# Mutating a minibinder against 8-oxo-dGTP diphosphatase

A phenylalanine on one strand of the target, 8-oxo-dGTP diphosphatase from Rhodobacterales, offers a binder both a ring to lean on and a backbone to hydrogen-bond. Nonpolar and charged side chains lie around it.

Target sequence: MNRRFGRQPLTGQRYTPRPGVYAIIDAGDGLLATFQEEPRPELQLPGGGIDPGESPQGALAREVMEETGYAIHGLRRLGMFHRFTYMPEYDLHAQKQCHIYAARLGPRRSEPTEDGHSAVFLPWAEACDLLAVSGDRHFVSRWLKLRR

Starting 69-residue minibinder: VSEDAREAVREMGREQLGLELTDAQVEEIAGRADRAVAVNAFYEGKGASSPEWRKFVATSLERFGERLQ

Computed backbone of the complex, before any changes:
């Protein structure tokens, strides 16, 4: 259920818990992802942190709209994983608590408003290899088996 | 895969990873980028673009570099 993916936490380093929501957005022949060029070129599941007072599903819809300009629907929670990372934009060592949802692609309603992200569509097979976060790759692979 | 595409992948491999890619690695990375661009063009309703193709090559190279560690 709750698995750790990625690097081991640094010995003696305090990590701040950081809950977040991320979506496997089914577009049919592929999924909607985000491309982030800095600090390294990475493809990621769309998503982000949950603001105070926000529901997990509300936060997910907001983040996807900000990052990609697309609405989503049919949200279903699949599970979660942990990863330990340094977030330079916040000068923060984070224990990211990544809650993974399945969703269906909705209409495009706007241009993305969050700088540094661009929307891309990936074939399912490529997503299993190209997504930067190992936990994301794990959940996409399992989702493909469930999608019969 | 065109020879221009293969050379672009090799150049990006040198720039991003400091490596000379094998012919097989070049074909794999270029092929993945071609397939990804085709799917993306379908959903965006417009033709493939060189900057978009390069995004997929760059992410493939990043993933490849991680595996070498």
């Amino acid at each position: 259920m709750n698995r750790r993916f990625g690097r081991q936490p640094l010995t003696g380093q305090r990590y701040t818990p950081r809950p977040g929501v991320y979506a496997i957005i089914d577009a049919g022949d592929g999924l909607l992802a985000t491309f982030q060029e800095e600090p390294r070129p990475e493809l990621q599941l769309p998503g982000g942190g949950i603001d105070p007072g926000e529901s997990p599903q509300g936060a997910l819809a907001r983040e996807v709209m900000e990052e990609t300009g697309y609405a989503i629907h049919g949200l279903r929670r699949l599970g979660m994983f942990h990863r330990f990372t340094y977030m330079p934009e916040y000068d923060l060592h984070a224990q990211k608590q990544c809650h993974i949802y399945a969703a269906r692609l909705g209409p495009r309603r706007s241009e993305p408003t969050e700088d540094g992200h661009s929307a891309v569509f990936l074939p399912w097979a490529e997503a299993c290899d190209l997504l930067a976060v190992s936990g994301d790759r794990h959940f996409v692979s399992r989702w493909l088996k469930l999608r019969r | 895969v065109s020879e221009d595409a293969r050379e672009a992948v090799r150049e990006m491999g040198r720039e991003q990873l400091g490596l000379e890619l094998t012919d097989a690695q070049v074909e794999e990375i270029a092929g993945r980028a071609d397939r990804a661009v085709a799917v993306n063009a379908f959903y965006e309703g417009k033709g493939a673009s060189s900057p978009e193709w390069r995004k997929f090559v760059a992410t493939s190279l990043e993933r490849f570099g991680e595996r070498l560690q």

That phenylalanine is target F121, and the binder faces it and its surroundings with helix 2, helix 3 and the loop between them. All structures and effects on binding are computed estimates, untested by experiment. Each variant is made from the incumbent, the best design so far.

## N40→W

The predicted effect of N40→W on target engagement is a large reduction. In the binder's loop, N40 rests against target F121 and hydrogen-bonds to its backbone. Tryptophan yields no reliable pose, perhaps because it is too bulky for this close polar contact.

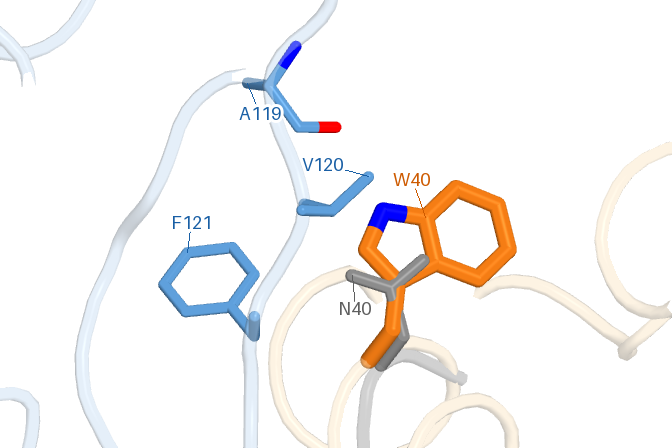
N40→W overlaid on the earlier pose, with the old side chain gray, the new one orange and target A119, V120 and F121 blue. In every panel, a dashed line is a polar contact in that particular model; the discussion ignores those that don't recur across predictions.

## F56→G

With the incumbent as the baseline, F56→G sharply lowers predicted affinity. Binder F56, on helix 3, covers target V120 and L122, and the glycine variant cannot be placed with confidence. Glycine probably both empties a hydrophobic contact and loosens the helix.

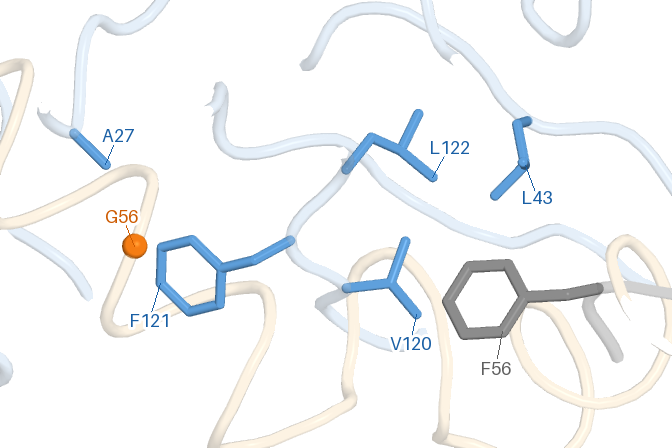
F56→G overlaid on the earlier pose, near target L43, V120 and L122.

## R63→Y

The R63→Y variant shows poorer modeled binding. On binder helix 3, R63 hydrogen-bonds to the backbone of target D129 and lies against L130, despite the positive target R137 nearby. Tyrosine leaves the pose uncertain, suggesting that a rigid ring replaces this flexible donor poorly.

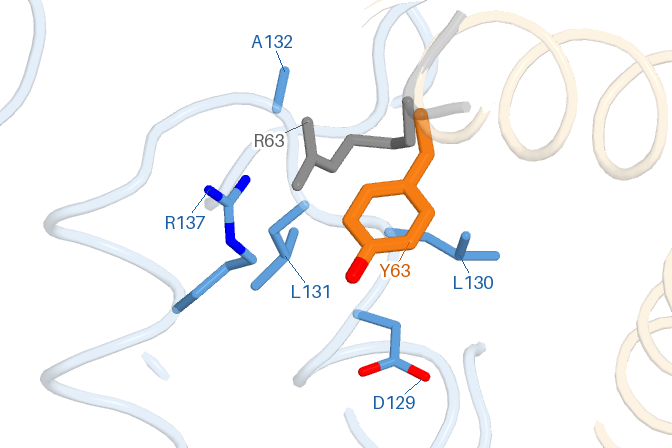
R63→Y beside target D129, L130 and R137.

## R63→D

Relative to the incumbent, R63→D is predicted to disfavor complex formation. Aspartate could in principle attract target R137, yet no dependable pose emerges. Losing arginine's reach and its bond to the target backbone likely outweighs any relief of repulsion.

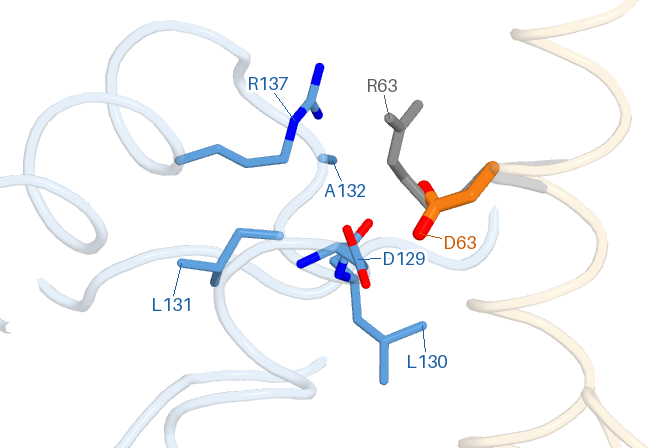
R63→D overlaid on the earlier pose, near target D129, L130 and R137.

## E62→P

The computed effect of E62→P is reduced target engagement. Binder E62 lies along target R40 and forms a salt bridge with it. Proline removes the charge and may distort helix 3, though its pose is too uncertain to tell. The starting design remains the incumbent.

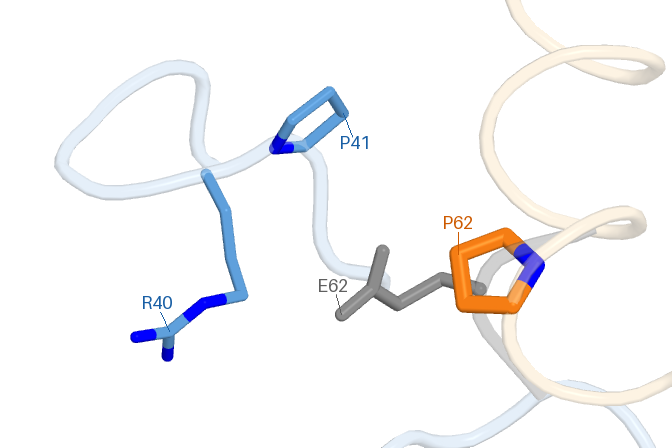
E62→P beside target R40 and P41.

## F42→Q

Against the incumbent, F42→Q raises predicted affinity. The binder's loop phenylalanine has no consistent target partner, and glutamine only grazes target D29, so the contacts do not explain the gain. This variant becomes the incumbent.

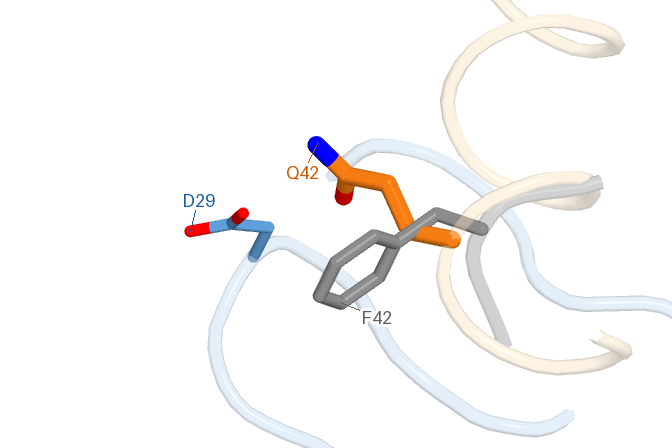
F42→Q beside target D29.

## E44→Y

The E44→Y variant shows essentially unchanged modeled binding. Binder loop residue E44 hydrogen-bonds to target Y70 and pairs with R108. Tyrosine instead meets target F121 and bonds to the A119 backbone, while binder R32 leaves target L130. The exchanges appear to cancel, and E44 stays.

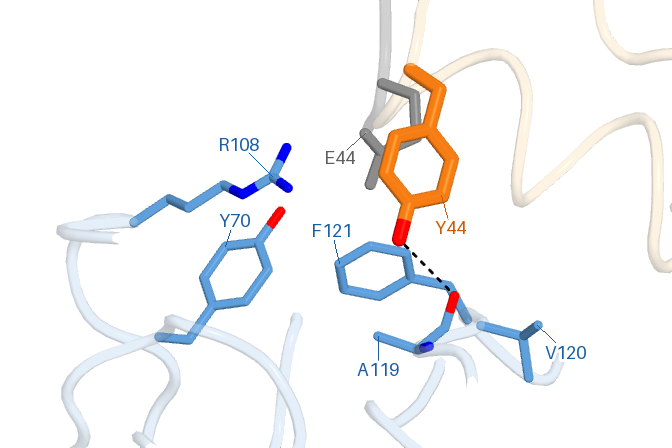
E44→Y among target Y70, R108, A119 and F121.

## E62→I

Compared with the incumbent, E62→I is expected to disfavor complex formation. Isoleucine still touches target R40 but loses the salt bridge and the incumbent's contact with target P41. Binder E66 picks up a bridge to R40, apparently without making up the loss. Both replacements suggest that glutamate suits this position.

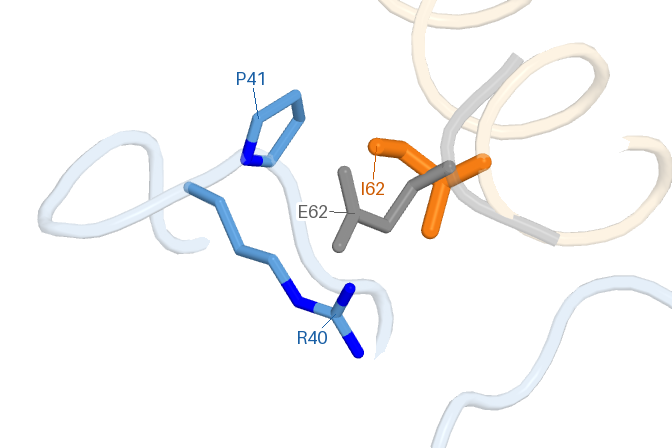
E62→I beside target R40 and P41.

## R63→A

The predicted effect of R63→A is weaker target engagement. Alanine only brushes target D129 and L130, giving up arginine's backbone hydrogen bond and close packing. Together with tyrosine and aspartate, this points to a need for a long hydrogen-bond donor.

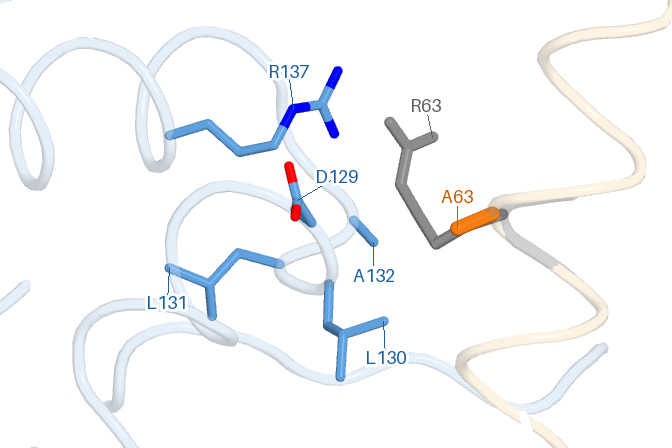
R63→A beside target D129, L130 and R137.

## R67→E

R67→E keeps predicted affinity near the incumbent's baseline. Late in binder helix 3, arginine makes only glancing contact with target D129, and glutamate has no regular partner, so little seems to be at stake. Binder Q42 gains a hydrogen bond to D29, but the mutation is not kept.

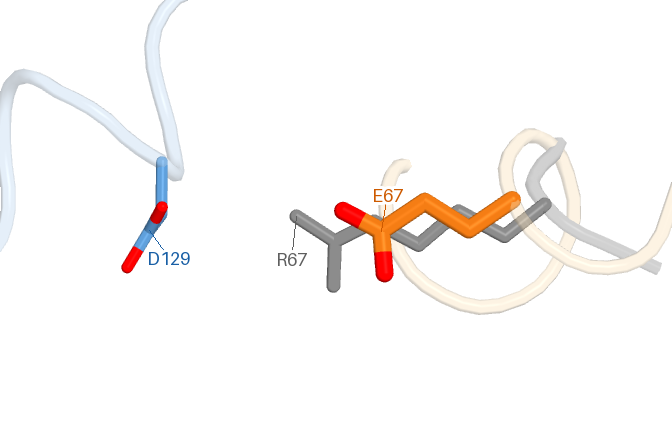
R67→E beside target D129.

## R32→K

The R32→K variant shows about the same modeled binding. On binder helix 2, arginine bridges target E126 and D129 and touches L130, whereas lysine keeps only the D129 bridge. Binder Y43 also moves from target A27 and D29 to the F121 backbone. One salt bridge may suffice here, but R32 stays.

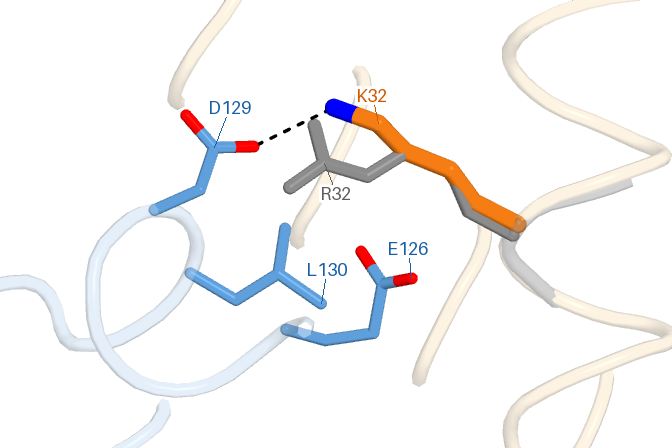
R32→K beside target E126, D129 and L130.

## E44→I

Relative to the incumbent, E44→I is predicted to leave complex formation largely unaffected. Isoleucine gives up the polar links to target Y70 and R108 and just skims F121. As with tyrosine, those links look dispensable. The incumbent stands.

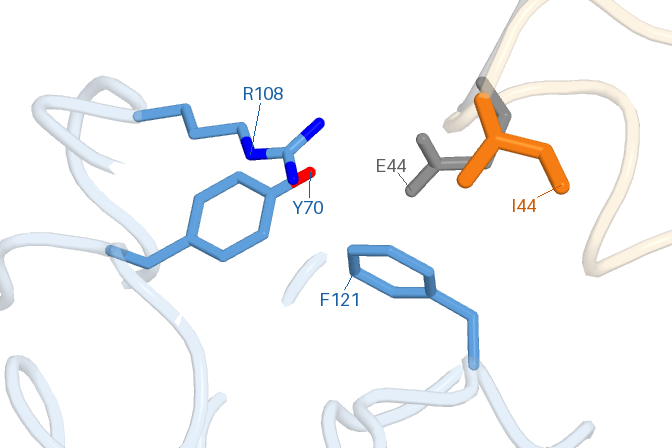
E44→I among target Y70, R108 and F121.

## T59→K

The computed effect of T59→K on target engagement is a reduction. On binder helix 3, threonine nestles against target F35, P41, E42 and L43. Lysine adds a salt bridge to target E42 and a bond to the P41 backbone, but approaches the positive R40. Binder K55, A58 and R32 lose contacts with target S118, P41 and L130, respectively. Crowding and repulsion plausibly cost more than the new bonds return.

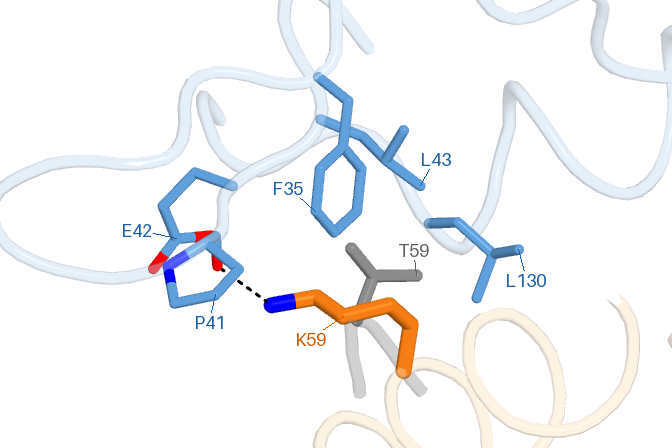
T59→K among target F35, P41, E42 and L43.

## Y43→E

With the incumbent as the reference, Y43→E holds predicted affinity at about baseline. The binder's loop tyrosine touches target A27 and F121 and bonds to the A27 and D29 backbones. Glutamate makes no lasting contact, and binder E44 loses its bridge to target R108. New packing of binder V39 against target F121 may compensate in part. Y43 is retained.

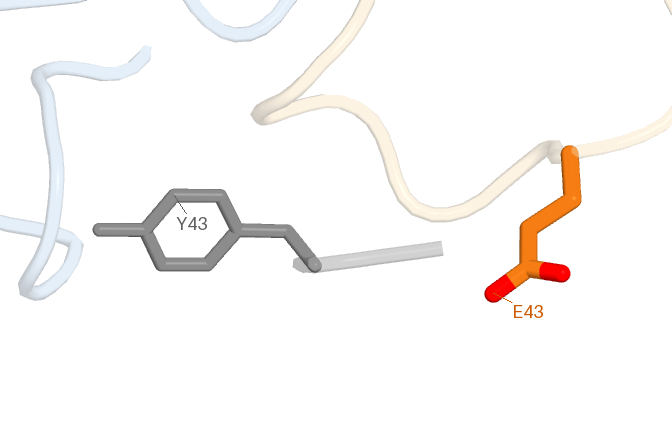
Y43→E with the old binder overlaid on the new pose and no target residue near enough to draw.

## K55→F

The K55→F variant shows far better modeled binding and becomes the incumbent. On binder helix 3, lysine touches target F35 and hydrogen-bonds to S118. Phenylalanine spreads across target F35, P41, E42 and L43, a largely nonpolar patch that probably suits a ring better than a charged chain.

The pose also shifts. Binder K46, A48 and S49 gain contacts with target Y70, F121 and S118, while binder A36, N40 and Y43 lose packing against target P123, F121 and A27. The gain may therefore reflect the new seating as well as the ring.

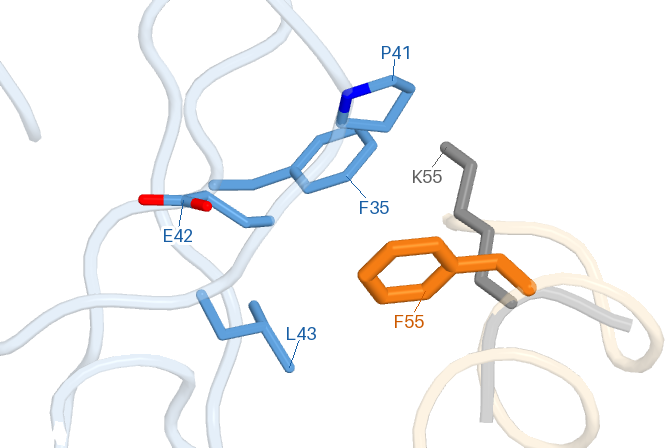
K55→F with the old binder overlaid on the new pose, among target F35, P41, E42 and L43.

## V39→A

Relative to the incumbent, V39→A is predicted to favor complex formation. At the end of binder helix 2, either side chain touches target P123, but the smaller one may let its neighbors settle. Binder N40 regains packing on target F121, binder Q42 bonds to the target A119 backbone, and binder F56 meets target V120. Meanwhile binder Y43 and A48 release target F121, and binder K46 releases target Y70. The mutation is carried forward.

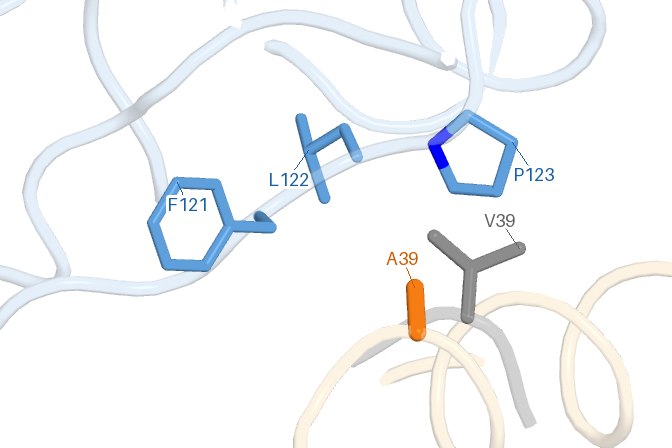
V39→A beside target F121, L122 and P123.

## Q42→E

With Q42→E, predicted target engagement is comparable to the incumbent's. This binder loop position trades a hydrogen bond to the target A119 backbone for a salt bridge with R108, and binder A39 gains contact with target F121. The trade seems even, and Q42 stays.

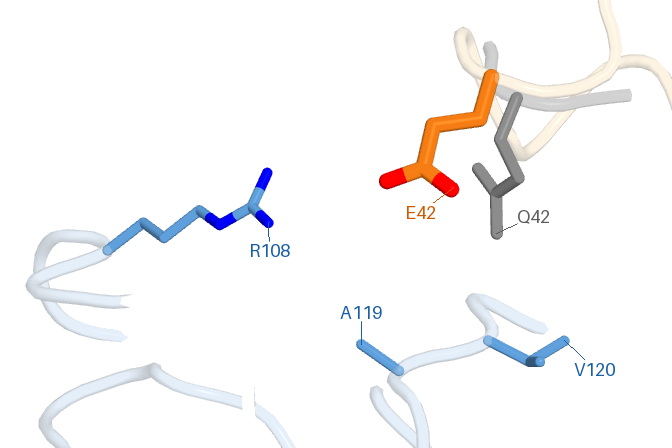
Q42→E beside target R108, A119 and V120.

## The resulting design

The best design overall carries F42→Q, K55→F and V39→A, and is predicted to bind far better than the start, with a confidently modeled interface.

Final sequence: VSEDAREAVREMGREQLGLELTDAQVEEIAGRADRAVAANAQYEGKGASSPEWRFFVATSLERFGERLQ

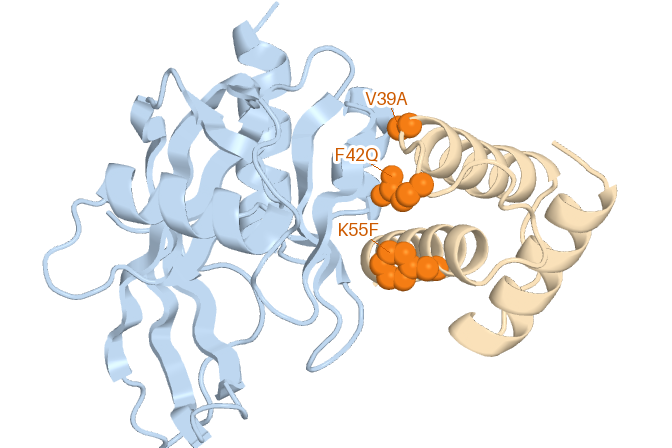
The whole final complex, with the target pale blue, the binder pale orange and the mutated side chains A39, Q42 and F55 as orange spheres.

## What this target wants from a binder

The predictions favor a hydrophobic center on binder helix 3. F55 covers the target patch of F35, P41 and L43, while binder F56 sits on target L43, V120 and L130. Compact residues do better nearby: alanine over valine at binder position 39, and threonine over lysine at 59.

Around that center, they favor polar side chains that reach the target backbone. In the final model, binder N40, Q42 and R63 bond to target F121, A119 and L131, respectively, although glutamate serves about as well at 42. Complementary charges line the rim, with binder E62 facing target R40, and binder R32 and R35 facing the acidic target helix that carries E126 and D129. Binder positions 32, 43, 44 and 67 tolerate the substitutions tried, at least before the pose shifts.

The changes to avoid in the binder, on these predictions, are above all tryptophan at 40 and glycine at 56, followed by lysine at 59 and the loss of glutamate at 62 or arginine at 63.